Engineer: A lone tryptophan stands out at this site on the target, a DUF995 domain-containing protein from Hydrogenophaga. The target's sequence is: MRALLSVLLLPLSAMAQSAMPTEFPADTAPISDEALTERMAGKVYRAKLTDGATWRLEYKKNGYAFLNTGTGFSDSGKWSAKQGQLCSEWSRIASSCLETRTNSEAVYIKRATGEVVALRPD

The binder is a nanobody, numbered sequentially along its chain, and it starts as: QVQLVESGGGLVQAGGSLRLSCAASGSTSSIYFMGWYRQAPGKERELVAAIITRSGSTYYADSVKGRFTISRDNAKNTVYLQMNSLKPEDTAVYYCAAEVSATLILYWGQGTQVTVSS

Analyst: Every structure and outcome here is a computed prediction, with no experimental check. Each mutant is compared with the parent, meaning the best design so far.

Engineer: Does I52H, in CDR2, reduce the binder's predicted affinity for the target?

Analyst: Yes, predicted affinity seems to decrease. Neither the starting design nor the mutant can be placed reliably on the target, so there are no contacts to explain why. I52 stays.

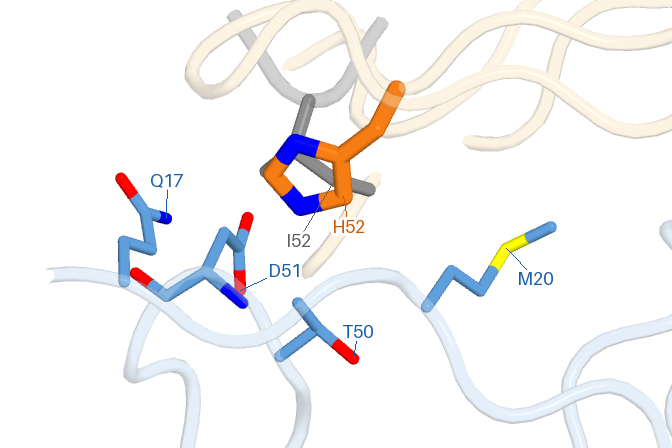
Binder mutation I52H with the old side chain in gray, the new one in orange, and target residues Q17, M20, T50 and D51 in blue. Only one of the repeated predictions is pictured each time, with dashes for its possible hydrogen bonds; a bond that most other predictions lack is treated as absent in the text.

Engineer: Which better describes V100N, in CDR3: a stronger predicted binder than the parent, or a weaker one?

Analyst: A stronger one, as modelled. The binder now takes up a credible position, although N100 itself makes no consistent contact with the target. The effect may be indirect, perhaps through the shape of the loop. V100N is carried forward.

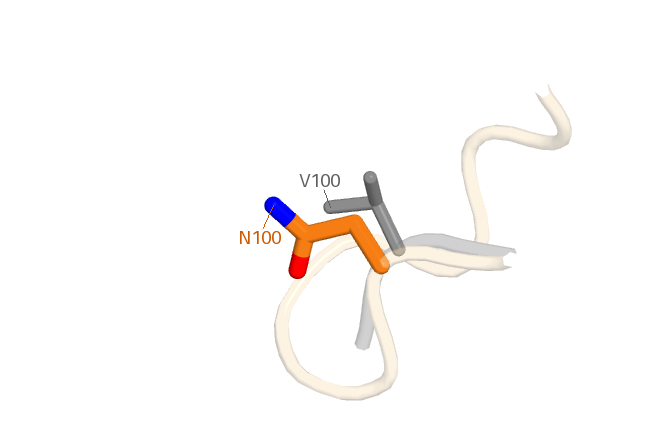
Binder mutation V100N, with no target residue close enough to be drawn.

Engineer: Does the L106I mutant, also in CDR3, retain less predicted affinity than this parent?

Analyst: Yes, it is predicted to retain less. The binder's L106 only grazes target A112 and T113, and with isoleucine the binder's placement becomes uncertain. Branching closer to the backbone may disturb the loop, but such light contacts explain little. L106 stays.

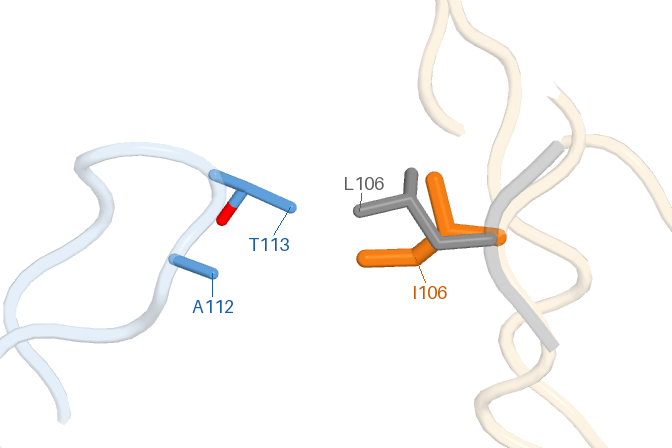
Binder mutation L106I beside target A112 and T113.

Engineer: True or false: with F33G, in CDR1, the binder is no longer predicted to bind as well as the parent.

Analyst: True, it binds far less well in the prediction. The binder's F33 rests against target M20 and T113, whereas the glycine mutant has no dependable binding position. Removing the ring probably costs nonpolar contact and may loosen the loop too. F33 is kept.

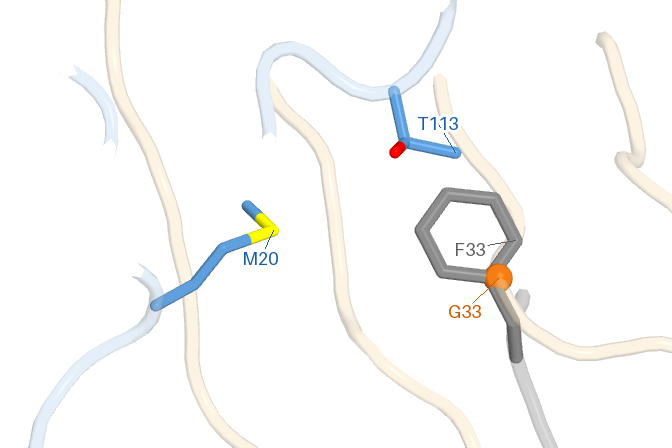
Binder mutation F33G with target M20 and T113.

Engineer: What would you expect from Y59I, in CDR2?

Analyst: Expect much weaker binding, most likely. The binder's Y59 lies against target T22, and with isoleucine no clear arrangement of the complex emerges. Being hydrophobic is apparently not enough to replace tyrosine in this parent, which stays as it is.

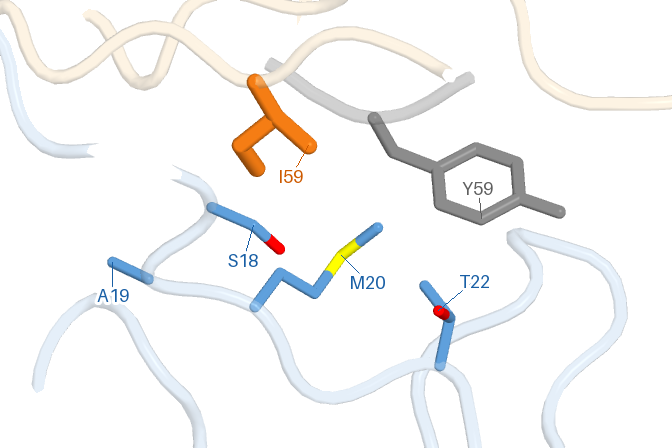
Binder mutation Y59I near target S18, A19, M20 and T22.

Engineer: Does Y59D reduce the predicted affinity?

Analyst: Yes, computed affinity seems to fall sharply. The ring that meets target T22 is gone, and the binder cannot be positioned with confidence. One possible reason is the cost of bringing a carboxylate near the target's nonpolar M20. Y59D is dropped.

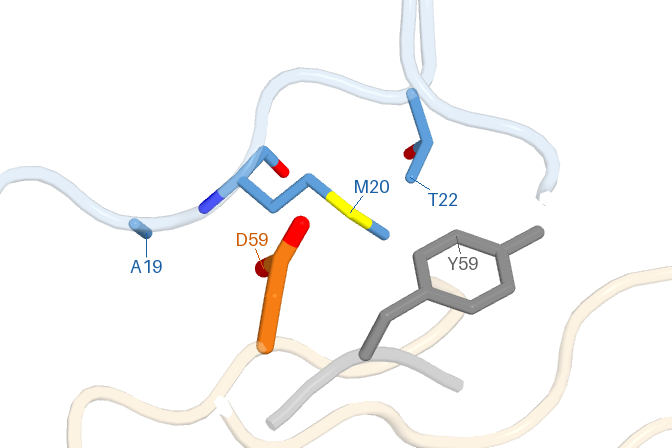
Binder mutation Y59D near target A19, M20 and T22.

Engineer: Is Y59W modelled as a stronger binder than the parent, or a weaker one?

Analyst: A far weaker one, by prediction. Tryptophan is aromatic like tyrosine, yet the contact with target T22 gives way to an unsettled complex. The larger ring may not fit, though bulk alone would not explain the isoleucine and aspartate results. The parent is unchanged.

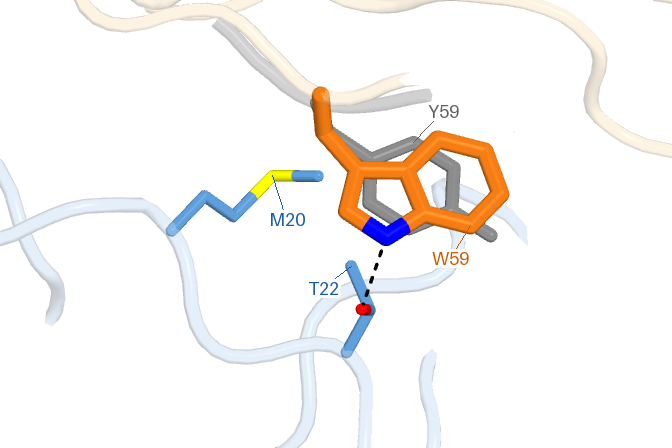
Binder mutation Y59W with target M20 and T22.

Engineer: Does S57I, in CDR2, retain less predicted affinity than the parent?

Analyst: No, it is predicted to retain about the same. The binder's S57 hydrogen-bonds to the backbone of target S18, while isoleucine leans on target A19 and T50 instead. The new packing seems to offset the lost bond. With no gain, S57 stays.

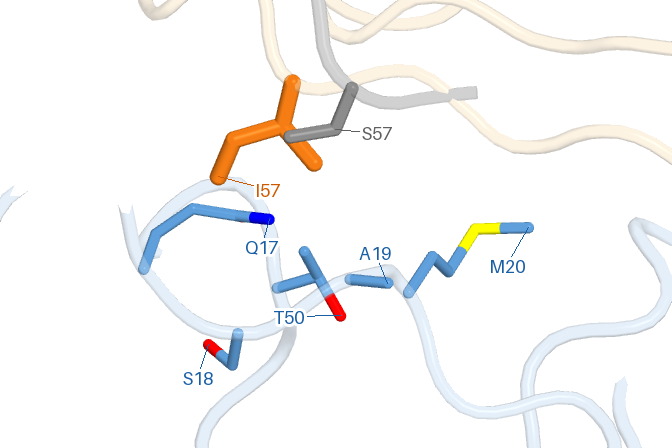
Binder mutation S57I among target Q17, S18, A19, M20 and T50.

Engineer: True or false: with L104W, in CDR3, predicted binding falls short of the parent's.

Analyst: False; predicted binding is now far stronger. Leucine touches target W55, that lone tryptophan, and I93. The new ring spreads across target L49, W55, T69 and F73, a largely hydrophobic patch on the strands that plausibly suits a broad aromatic surface.

Other contacts shift too. Binder Y32 now meets target L49 and hydrogen-bonds to target E115 and the T50 backbone. Hydrogen bonds from binder S101 to target D51, and from the binder's A102 backbone to target T71, are lost. The parent becomes V100N+L104W.

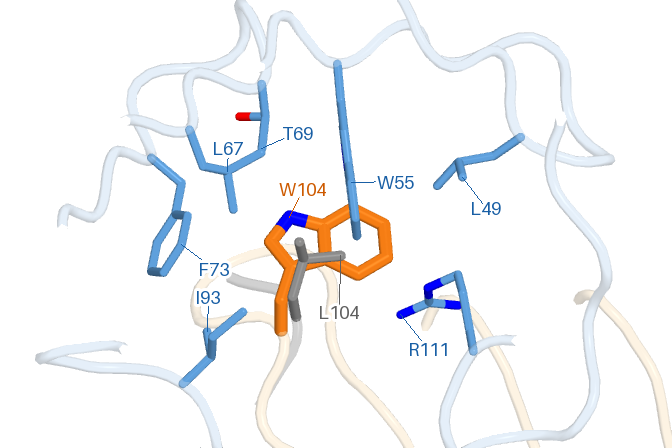
Binder mutation L104W among target L49, W55, T69, F73 and I93.

Engineer: What would you expect if E99F were applied in CDR3?

Analyst: Expect much weaker binding, probably. The binder's E99 forms a salt bridge with target R111. Phenylalanine cannot pair with that charge, and the mutant has no reliable placement, which suggests the bridge helps anchor the binder. E99 remains.

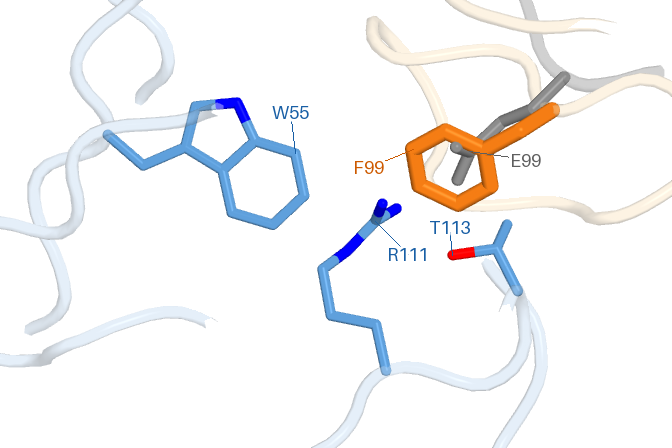
Binder mutation E99F, laid onto the parent's pose, with target W55, R111 and T113.

Engineer: Does W104F lower the binder's computed affinity?

Analyst: Yes, computed affinity seems to drop a long way. Of target L49, W55, T69 and F73, phenylalanine keeps contact only with W55. Together with the leucine result, this suggests that the patch needs tryptophan's reach as well as its hydrophobicity. W104 is kept.

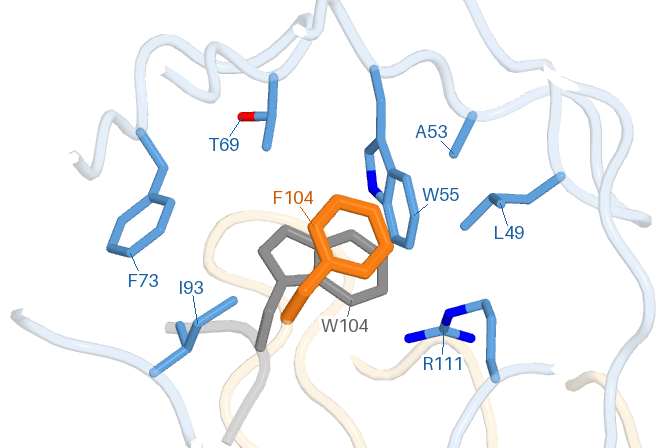
Binder mutation W104F among target L49, W55, T69 and F73.

Engineer: Which better describes Y32R, in CDR1: stronger than the parent in predicted binding, or weaker?

Analyst: Weaker, as predicted. The binder's Y32 sits against target L49, D51 and E115, with hydrogen bonds to E115 and the T50 backbone. Arginine still touches L49 and D51 and forms salt bridges with D51 and E115, but it loses the backbone bond and approaches the target's positive R111. That loss and the repulsion may outweigh the bridges. Elsewhere, binder W104 gains contact with target A53 and R111, while binder S55 leaves target D51. Y32 stays.

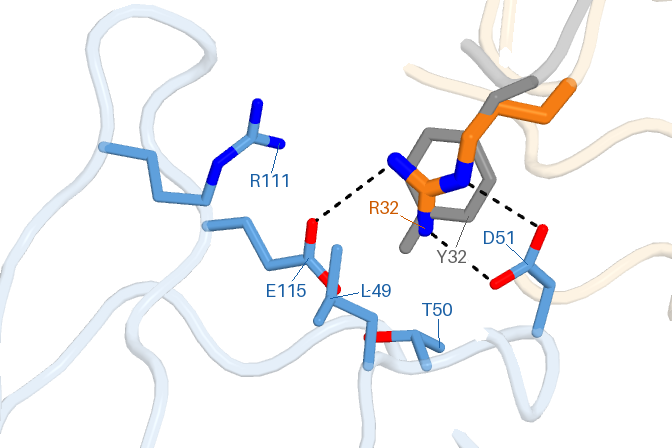
Binder mutation Y32R with target L49, T50, D51, R111 and E115.

Engineer: Does the Y59A mutant retain less predicted affinity than the parent?

Analyst: No, it is predicted to hold more. In this parent, binder Y59 contacts target M20 and T22. Alanine keeps only M20, which binder A50 now touches too, while binder S57 loses its bond to the backbone of target S18.

A small, neutral side chain may let the methionine settle closer, where isoleucine, aspartate and tryptophan bring bulk or charge. Those mutants lack W104, though, so the different parent could also matter. Y59A is carried forward.

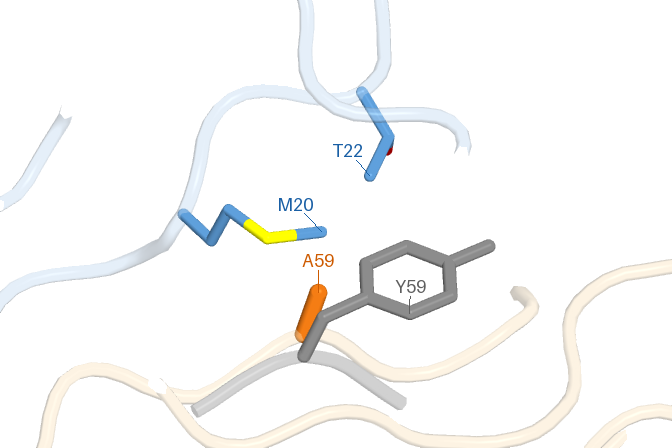
Binder mutation Y59A with target M20 and T22.

Engineer: True or false: with Y32A, the binder is no longer expected to match the parent.

Analyst: True, it is expected to bind far less well. Alanine makes no lasting contact, giving up the tyrosine's packing and its bonds to target T50 and E115. Binder A50 also loses target M20, and binder R54 loses its packing and salt bridge with target D51. A new contact between binder T103 and target F73 does not appear to compensate. The tyrosine may help hold CDR2 against the target, and it stays.

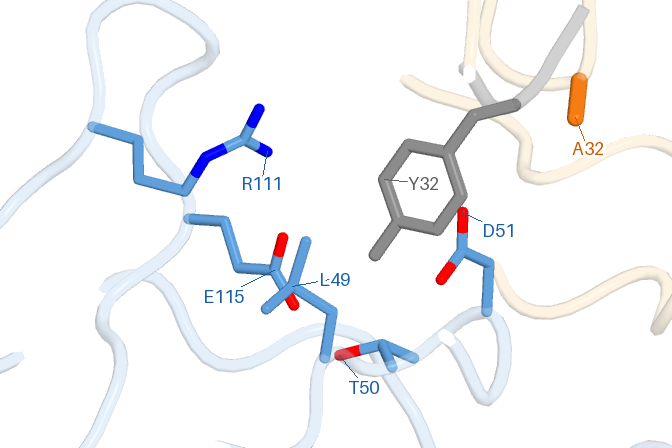
Binder mutation Y32A with target L49, T50, D51, R111 and E115.

Engineer: What would you expect from T103V, in CDR3?

Analyst: Expect roughly unchanged binding. Threonine and valine are similar in shape, and each just brushes target F73 and I93, so the hydroxyl seems to matter little. The parent keeps T103.

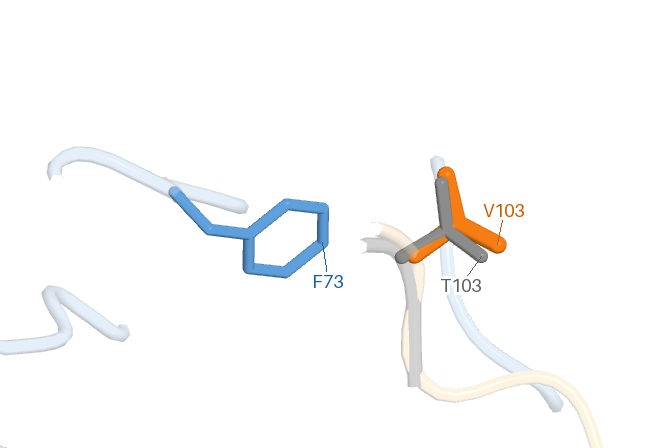
Binder mutation T103V beside target F73.

Engineer: Does S57Y reduce the predicted affinity?

Analyst: Yes, predicted affinity seems to decrease greatly. In this parent, binder S57 hydrogen-bonds to target S18 and touches A19. Tyrosine lies against target Q17, S18 and T50 without that bond, and binder R54 loses its packing against target D51. Since isoleucine is tolerated in an earlier parent, the ring's bulk may be more to blame than the lost bond. S57 stays.

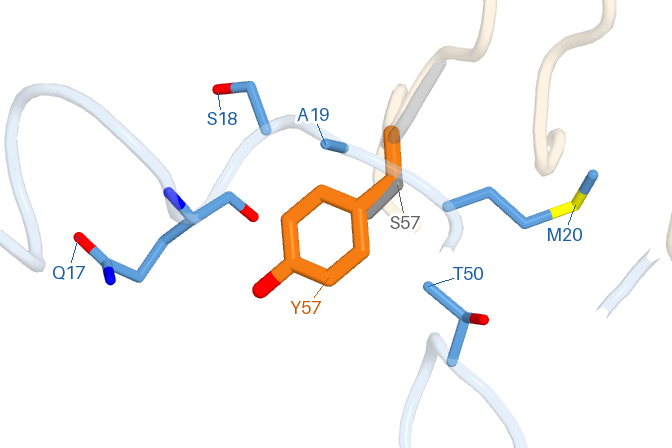
Binder mutation S57Y among target Q17, S18, A19, M20 and T50.

Engineer: Which design comes out best overall?

Analyst: Y59A+V100N+L104W, which is predicted to bind far better than the start and has a confidently modelled interface. Its sequence is: QVQLVESGGGLVQAGGSLRLSCAASGSTSSIYFMGWYRQAPGKERELVAAIITRSGSTAYADSVKGRFTISRDNAKNTVYLQMNSLKPEDTAVYYCAAENSATWILYWGQGTQVTVSS

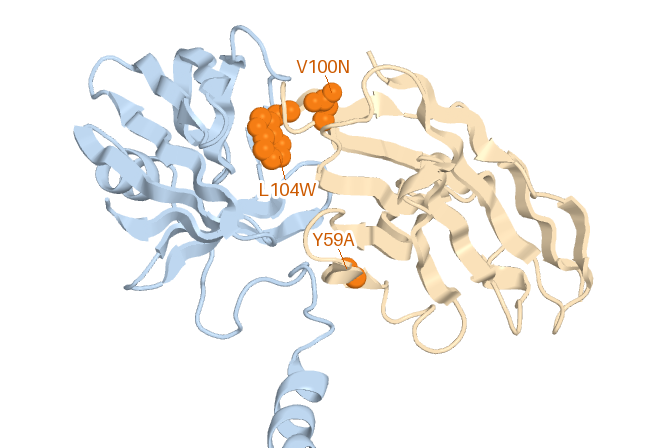
The whole final complex, with the target in pale blue, the binder in pale orange and the side chains that differ from the start as orange spheres.

Engineer: So what does this target want from a binder?

Analyst: The predictions favor an interface built on aromatic side chains and a well-placed charge. On the binder, that means tryptophan at 104 to cover target L49, W55, T69 and F73, and tyrosine at 32 to combine packing with hydrogen bonds to target T50 and E115. It also means phenylalanine at 33 against target M20 and T113, and glutamate at 99 opposite target R111. Binder R54 pairs with target D51, and binder Y37 and T58 bond to the target's backbone at T113 and M20, though no mutant probes those positions.

The predictions also favor asparagine at binder position 100, perhaps for loop shape, and a small alanine at 59, at least alongside W104. Valine at 103 and isoleucine at 57 are tolerated without gain. They argue against shrinking 32, 33 or 104, putting arginine at 32 near the target's R111, or trading the charge at 99 for a ring. They likewise disfavor tyrosine at 57, histidine at 52, isoleucine at 106, and isoleucine, aspartate or tryptophan at 59.